Interviewer: The surface this nanobody covers is a stretch of strands and neighbouring loops on a polymorphic toxin type 30 domain-containing protein from Actinomycetes.

The target is: MRALKPDPNGGAQKGIEYKRKDPETGNTVRLRVHDKDGTAPEGSNAANGDVYRISIGGRYQDEAGNLYHRQVHNPNSPNYNAAAANRTHIPWPSQHPLPY

The starting binder is: QVQLVESGGGSVQAGGSLRLSCAASGRTDDIVFMAWFRQAPGKERENVAVILWDGDRPYYAESVKGRFTISRDNAKNTVYLQMNSLKPEDTAVYYCAAISWETLIRGRGNPYAYWGQGTQVTVSS

Folding the sequences together gives this model.
């Protein structure tokens, strides 16, 4: 467990990261939990509340298990996809009305 | 596989306090976070509080902030919900739930793979 460093570009300022190795694949799995980020795009999950993010082998996962390039959130990358970037910021369960 | 057992429910007058416990057993080294949910008659199950298994970062539903405290004792593999200033509206069956690393790694929509059987909390006016 480690505290996340402040994002110099105005992203999430507080958070915690956990990591483990997936014993089946050898991939590093990271879970990051972030405070609400007021600098995130209006209407995004990160702007609306606390979120968590899962990365597997450097790729970001959405709730359906789809994996996206590490640059999915970067507007200057050919891998940019704003909708997918938003889906990989998953609302922290206490703020999202998910059934069990 | 993880088994969860809730205890500590009961009846209490409004303004009173209860402490719920959720004991985890089995593959507890695989737990990522644990949560309390509640379900009142005729209503959908709702999240009450969440805590990371290894962290100190709890989250609370707005309706319980300042009154409820979630905590853990990893030596006992147990999560607690301290409920203070109880109101009749808090009457419900309270469930403990957990998500595992296996569930997160394999990614399948429902983040809570394990549930206890529930414990009744009744708050009379």
């Amino acid at each position: 467990m480690r505290a996340l460093k402040p994002d110099p570009n105005g992203g999430a300022q507080k958070g915690i990261e956990y990591k483990r190795k997936d014993p089946e694949t050898g991939n590093t799995v990271r879970l990051r939990v972030h405070d609400k980020d007021g600098t995130a795009p209006e209407g995004s999950n990160a702007a609306n509340g606390d979120v968590y993010r899962i990365s597997i082998g450097g790729r970001y996962q959405d709730e359906a298990g789809n994996l996206y390039h590490r640059q999915v959130h970067n507007p200057n990358s050919p891998n940019y996809n704003a909708a997918a970037a938003n889906r990989t910021h998953i609302p922290w369960p206490s703020q999202h009305p998910l059934p069990y | 596989q993880v088994q969860l057992v809730e205890s500590g429910g009961g009846s209490v007058q409004a303004g009173g306090s209860l402490r719920l416990s959720c004991a985890a057993s089995g593959r507890t080294d695989d737990i990522v976070f644990m949560a309390w949910f509640r379900q009142a008659p005729g209503k959908e199950r709702e999240n009450v509080a969440v805590i990371l298994w290894d962290g100190d970062r709890p989250y609370y539903a707005e309706s319980v902030k300042g009154r409820f405290t979630i905590s853990r004792d990893n030596a006992k593999n147990t999560v607690y919900l301290q409920m203070n200033s109880l109101k009749p509206e808090d009457t419900a069956v309270y469930y403990c739930a957990a998500i595992s690393w296996e569930t997160l790694i394999r990614g399948r929509g429902n983040p809570y793979a394990y549930w206890g059987q529930g414990t009744q909390v009744t708050v009379s006016s």

Designer: All structures and binding outcomes here are computed, not measured. Numbering is sequential along each chain, without an antibody scheme. Swaps are in the binder, and the residues it touches are the target's. Each trial modifies the baseline, the best design so far, and only improvements carry forward.

Interviewer: Binder Val50 touches target Trp92, Arg57 pairs with Asp35 and Asp50, and Ile105 meets Val29. What would you anticipate from V50F/R57K/I105R?

Designer: A predicted decline. No reliable pose emerges, so contacts can't explain it.

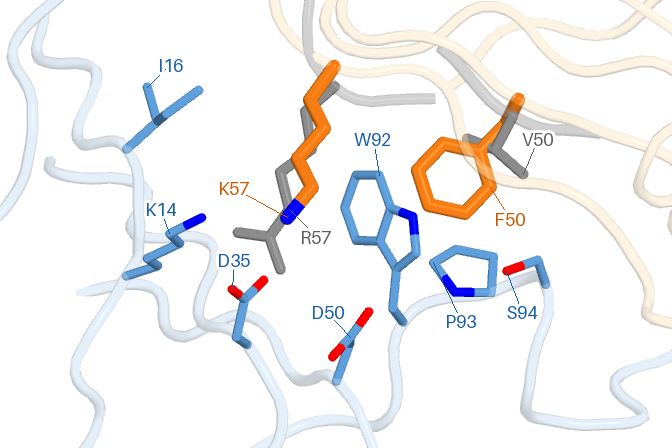
R57K and V50F are overlaid on the earlier pose near target Asp50 and Trp92, with old side chains gray, new ones orange and target residues blue. Each close-up shows one of several predicted models, with close polar atoms joined by dashes; the text counts only contacts that most of the models share.

Interviewer: Binder Leu104 rests on target Ile54, and Tyr112 grazes Pro93. Is L104G/Y112E an upgrade?

Designer: No, a predicted downgrade, again without a trustworthy pose. Losing hydrophobic bulk may contribute.

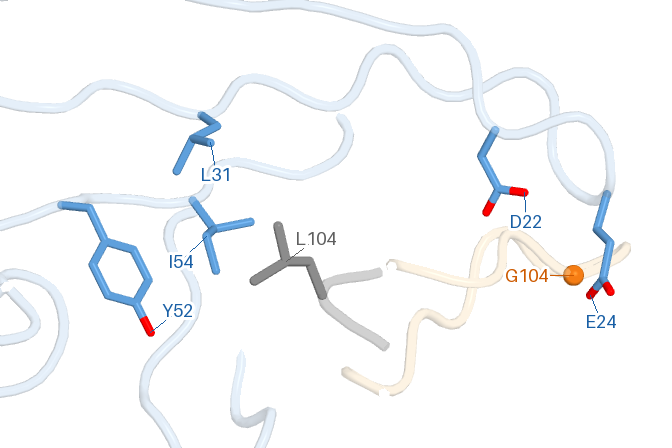
L104G is overlaid on the earlier pose near target Tyr52 and Ile54.

Interviewer: Binder Leu52 and Tyr59 share target Trp92, and Leu104 meets Ile54. Tighter or looser after L52I/Y59W/L104S?

Designer: Neither, by the prediction. Ile52 loses target Val33 and Ser104 only skims Ile54, but Trp59 adds Pro93, perhaps compensating.

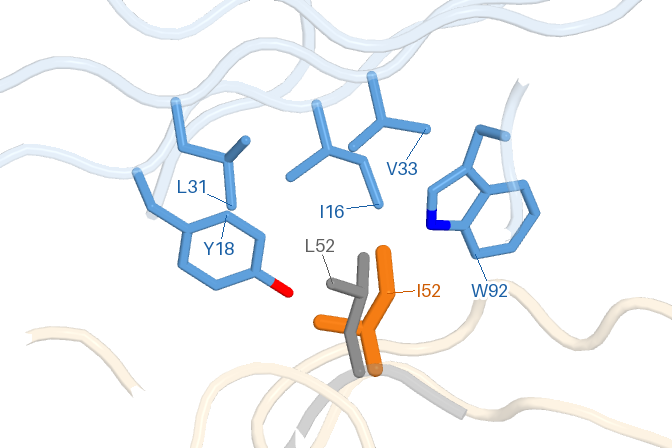
L52I appears with target Tyr18, Val33 and Trp92.

Interviewer: Binder Val50 and Tyr59 lie against target Trp92, while Asn110 brushes Pro99. Is binding predicted to drop with V50N/Y59M/N110V?

Designer: No, it's predicted to stay level. Asn50 and Met59 still cover target Trp92, which may suffice, and Val110 hardly reaches Glu63.

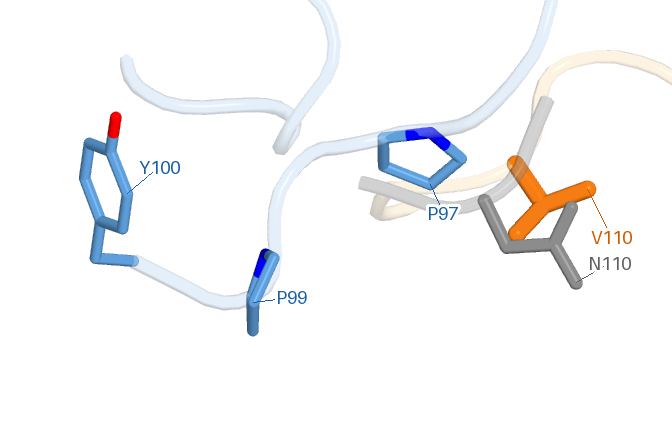
N110V appears with target Pro99 and Tyr100.

Interviewer: Binder Asp29 grazes target Arg20, Arg57 bridges Asp35 and Asp50, and Leu104 touches Ile54. Would D29R/R57Q/L104I disrupt binding?

Designer: Yes, disruption is predicted. Arg29 might repel target Arg20, but without a dependable pose that is conjecture.

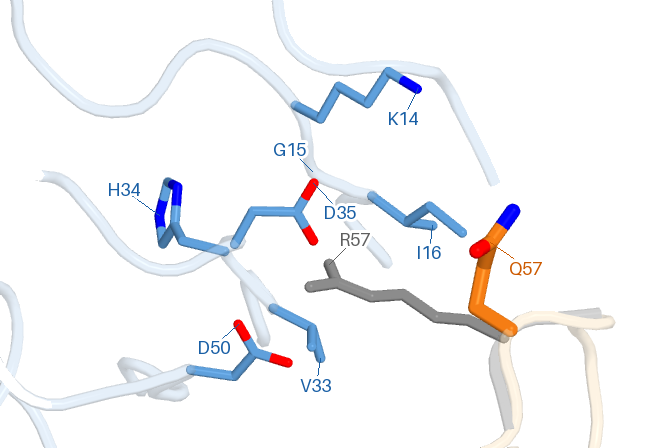
R57Q is overlaid on the earlier pose near target Asp35 and Asp50.

Interviewer: Binder Arg57 has those salt bridges, while Gly109 has no lasting contact. What would you expect from R57K/G109L?

Designer: Essentially no predicted change. Lys57 keeps the bridge to target Asp50, and Leu109 finds no steady partner. Lysine alone therefore seems unlikely to explain the first trial.

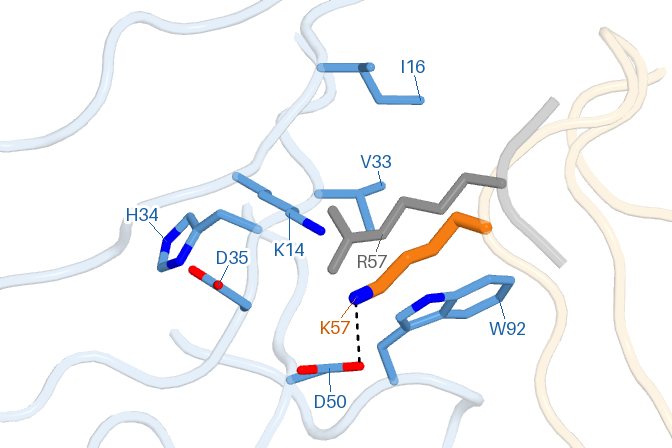
R57K appears with target Val33, Asp35 and Asp50.

Interviewer: Binder Asp54 lies against target Tyr18, and Pro111 skims Tyr52. Is D54R/P111I an upgrade?

Designer: Yes, a predicted upgrade, and the new baseline. Arg54 keeps target Tyr18, Ile111 settles against Pro99, and binder Asn110 gains hydrogen bonds to Tyr52, Glu63 and Ser94. Removing the rigid proline may let the CDR3 loop fit better.

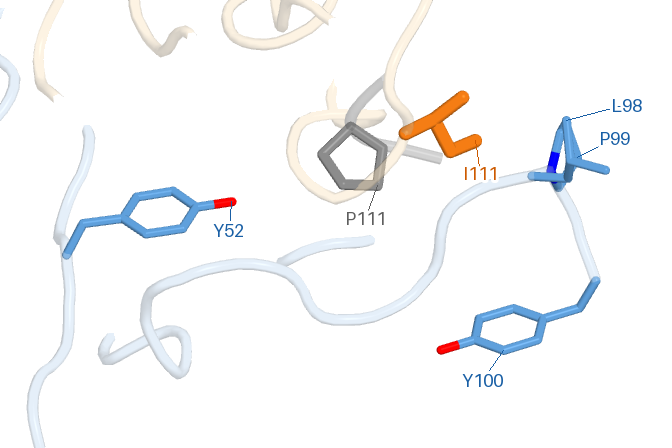
P111I appears with target Tyr52 and Pro99.

Interviewer: Binder Arg54 touches target Tyr18, Gly55's backbone hydrogen-bonds to it, and Ile105 meets Val29. Tighter or looser after R54D/G55D/I105L?

Designer: Looser, as modelled. Leu105 keeps target Val29, but the pose shifts, both aspartates move to Met1, and binder Val50 loses Trp92 and Pro93. Acidic side chains may suit the aromatic Tyr18 patch poorly.

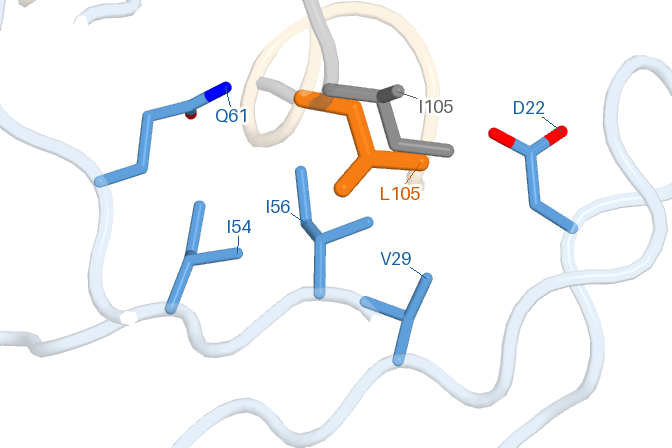
I105L appears with target Asp22 and Val29.

Interviewer: Binder Arg54 meets target Tyr18, Tyr59 covers Trp92 and Pro93, and Gly107 brushes Gln61. Is binding predicted to drop with R54A/Y59F/G107R?

Designer: No, it's predicted to rise, and all three swaps are kept. In a shifted pose, Ala54 and Phe59 retain their aromatic partners. Arg107 hydrogen-bonds to target Tyr52 and Gln61 and lies along Glu63. Its reach and positive charge plausibly suit that polar, acidic patch, though its effect isn't isolated.

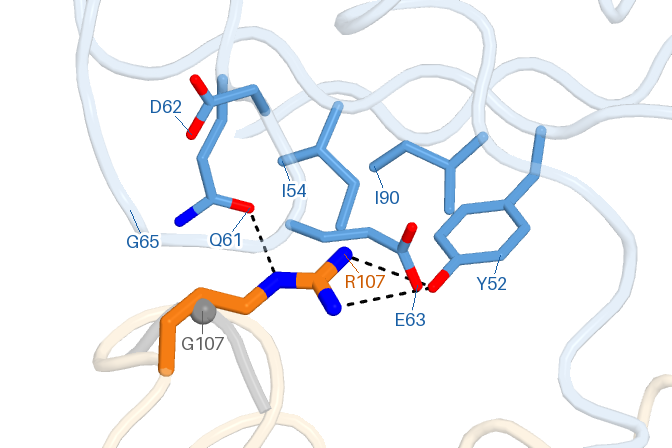
G107R appears with target Tyr52, Gln61 and Glu63.

Interviewer: Binder Phe33 touches target Tyr52, Trp92 and Pro93, Ala54 meets Tyr18, and Ile111 now grazes Pro93. Would F33I/A54T/I111K disrupt binding?

Designer: Yes, predicted binding suffers and the pose moves. Thr54 hydrogen-bonds to target Tyr18, but Ile33 keeps only Trp92 and Lys111 makes just glancing contacts. Losing the ring may outweigh the new bond.

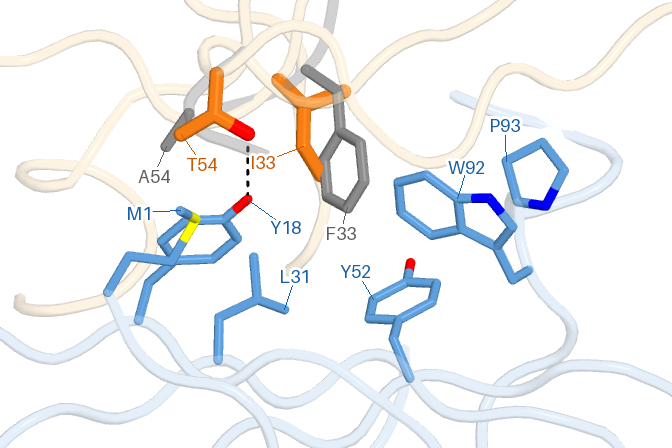
F33I and A54T appear with target Tyr18, Tyr52 and Trp92.

Interviewer: Binder Asp30 skims target Arg20, and Arg107 bonds to Tyr52 and Gln61. What would you anticipate from D30Y/R107K?

Designer: A computed decline. Tyr30 stays peripheral, while Lys107 lies along the same patch without those hydrogen bonds. That suggests arginine's branched, hydrogen-donating tip matters beyond its charge.

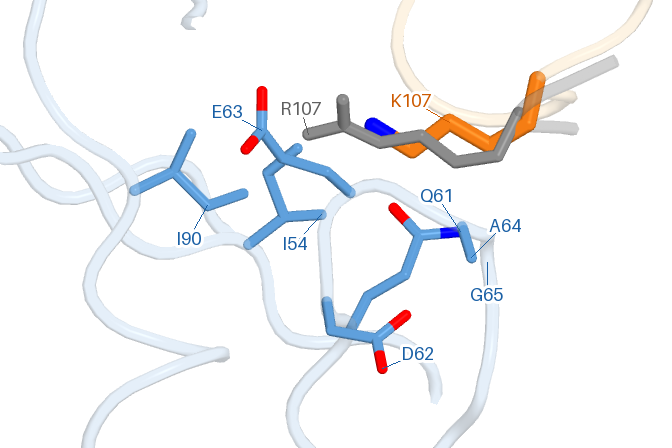
R107K appears with target Gln61 and Glu63.

Interviewer: Binder Asp29 grazes target Arg20, and Tyr112 hydrogen-bonds to Pro93's backbone. Is D29A/Y112S an upgrade?

Designer: No, a predicted downgrade. Ala29 still grazes target Arg20, but Ser112 loses steady contact, probably because it is too short to reach that backbone.

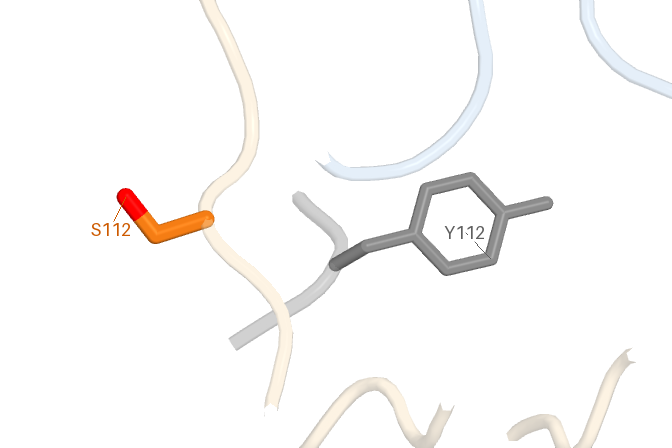
Y112S is shown with the old binder overlaid on the new pose and no target residue close enough to draw.

Interviewer: Binder Ala54 meets target Tyr18, Trp101 covers Arg20 and Leu31, and Arg107 bonds to Tyr52 and Gln61. Tighter or looser after A54D/W101F/R107G?

Designer: Much looser, by the prediction. The pose shifts, Asp54 goes to target Met1, and Phe101 finds other neighbours but loses Leu31. Gly107 gives up the hydrogen bonds. Several footholds probably weaken together.

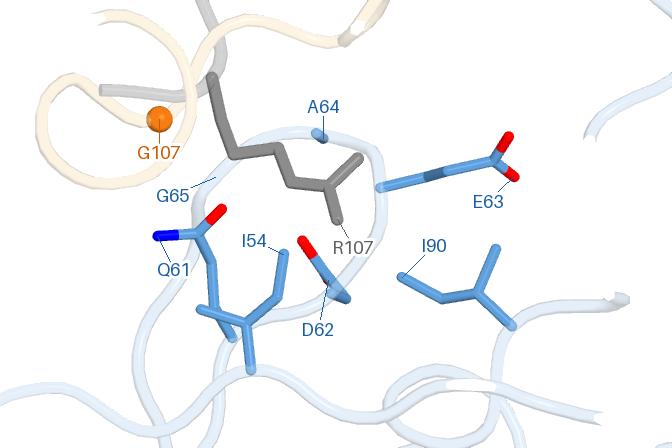
R107G appears with target Gln61, Ala64 and Gly65.

Interviewer: Binder Phe33 and Val50 both touch target Trp92 and Pro93, while Pro58 has no steady partner. Is binding predicted to drop with F33W/V50T/P58A?

Designer: No, it's predicted to rise, making this the baseline. Trp33 rests against target Tyr52 and Trp92, Thr50 keeps valine's contacts, and Ala58 brushes Trp92. The binder's framework joins in, with Phe37 and Arg45 on target Pro97 and Asn47 on Gln95. The larger ring and broader footprint may both help.

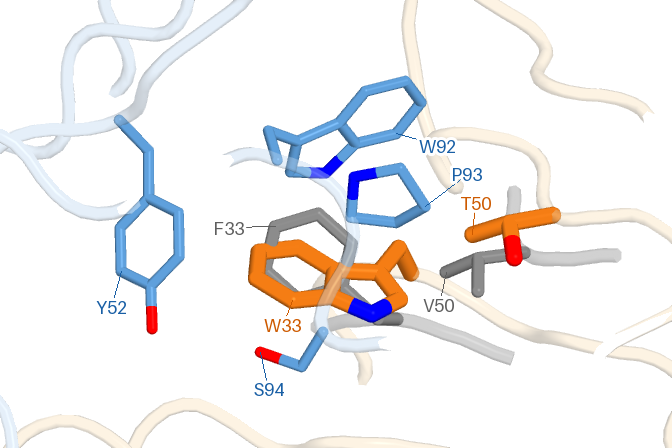
F33W and V50T appear with target Tyr52, Trp92 and Pro93.

Interviewer: Binder Ala54's backbone bonds to target Tyr18, Gly55 skims it, and Ile105 touches Val29 with a backbone bond to Gln61. Would A54D/G55D/I105L disrupt binding?

Designer: Yes, severe disruption is predicted. The pose moves, Asp54 scarcely reaches target Tyr18, Asp55 meets Met1, and Leu105 loses steady contact. This trio again seems to unseat the binder, though the blame can't be divided.

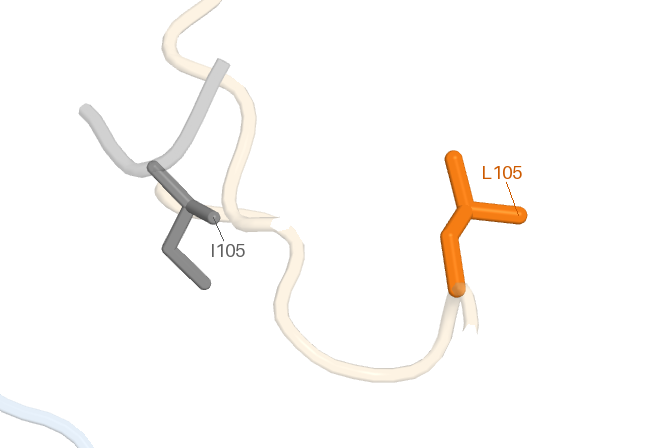
I105L is shown with the old binder overlaid on the new pose and no target residue close enough to draw.

Interviewer: Binder Leu52 touches target Tyr18 and Trp92, Phe59 spans Trp92, Pro93 and Gln95, and Ile105 meets Val29. What would you expect from L52Y/F59W/I105Q?

Designer: A large predicted decline, despite new hydrogen bonds from Tyr52 to target Trp92 and from Gln105 to Arg20 and Asp22. Binder Tyr52 loses Tyr18, Trp59 loses Gln95, and some framework contacts vanish. Polar bonds may not repay the disturbed packing.

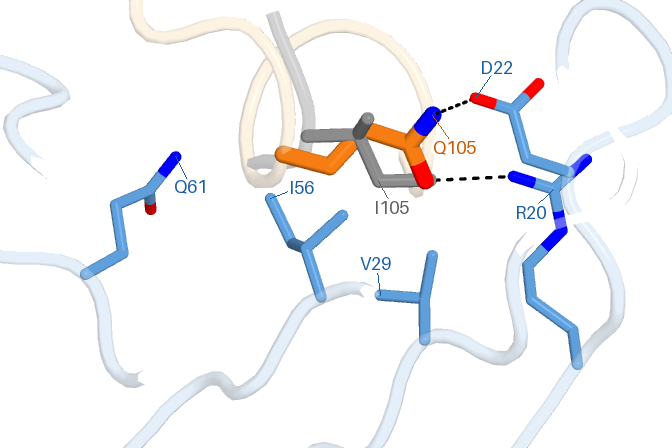
I105Q appears with target Arg20, Asp22 and Val29.

Interviewer: Binder Trp33 lies against target Tyr52 and Trp92, and Ile105 holds Val29 and Gln61. Is W33D/I105T an upgrade?

Designer: No, a steep predicted downgrade. In an altered pose, Asp33 merely grazes target Tyr18, Thr105 loses the Gln61 bond, and framework contacts go. A small charged group is probably a poor match for that aromatic surface.

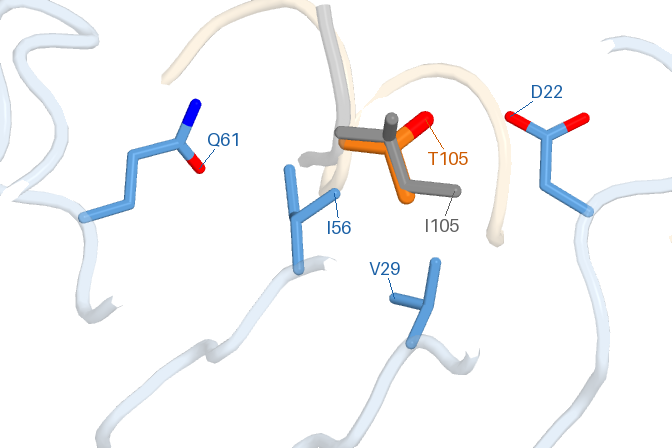
I105T appears with target Val29 and Gln61.

Interviewer: Binder Arg57 bridges target Asp50 and bonds to Lys14's backbone, while Phe59 spans Trp92, Pro93 and Gln95. Tighter or looser after R57L/F59Y?

Designer: Neither, as modelled, so the baseline stands. Leu57 lies against target Val33 and Trp92, and Tyr59 adds a hydrogen bond to Gln95, perhaps offsetting the lost salt bridge.

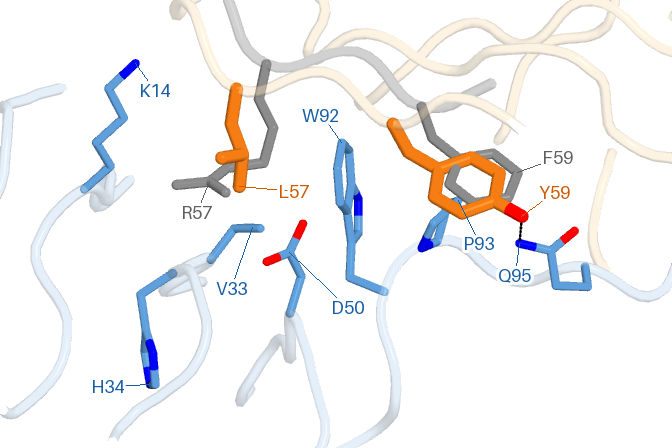
R57L and F59Y appear with target Val33, Trp92 and Gln95.

Interviewer: Which design comes out best?

Designer: The one carrying F33W/V50T/D54A/P58A/Y59F/G107R/P111I. It is predicted to bind far better than the start, with moderate confidence in its interface.

Its sequence is: QVQLVESGGGSVQAGGSLRLSCAASGRTDDIVWMAWFRQAPGKERENVATILWAGDRAFYAESVKGRFTISRDNAKNTVYLQMNSLKPEDTAVYYCAAISWETLIRRRGNIYAYWGQGTQVTVSS

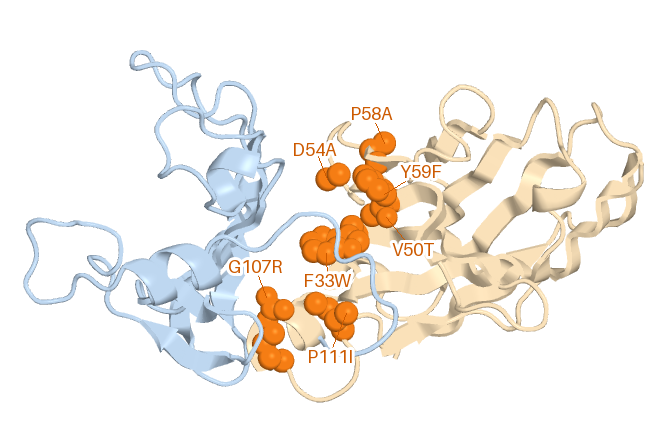
The final complex shows the target in pale blue and the binder in pale orange, with changed side chains as orange spheres.

Interviewer: So what does this target want from a binder?

Designer: Swaps come in groups, so single-position preferences are inferences. The predictions favor a large aromatic at binder position 33 against target Tyr52 and Trp92, and arginine at 107 bonding to target Tyr52 and Gln61. They also favor keeping binder Trp101 and Ile105 over target Val29, and Tyr112 within reach of the backbone around target Pro93. Binder Arg106, never varied, pairs with target Asp22 and Glu24.

Binder positions 50, 52, 57 and 59 surround target Trp92 and accept some variety: a smallish side chain at 50, an aliphatic one at 52, a basic one or leucine at 57, and an aromatic or methionine at 59. The predictions argue against paired aspartates at 54 and 55, shrinking 33, 107 or 112, and replacing Ile105, since every trial that replaces it fares worse.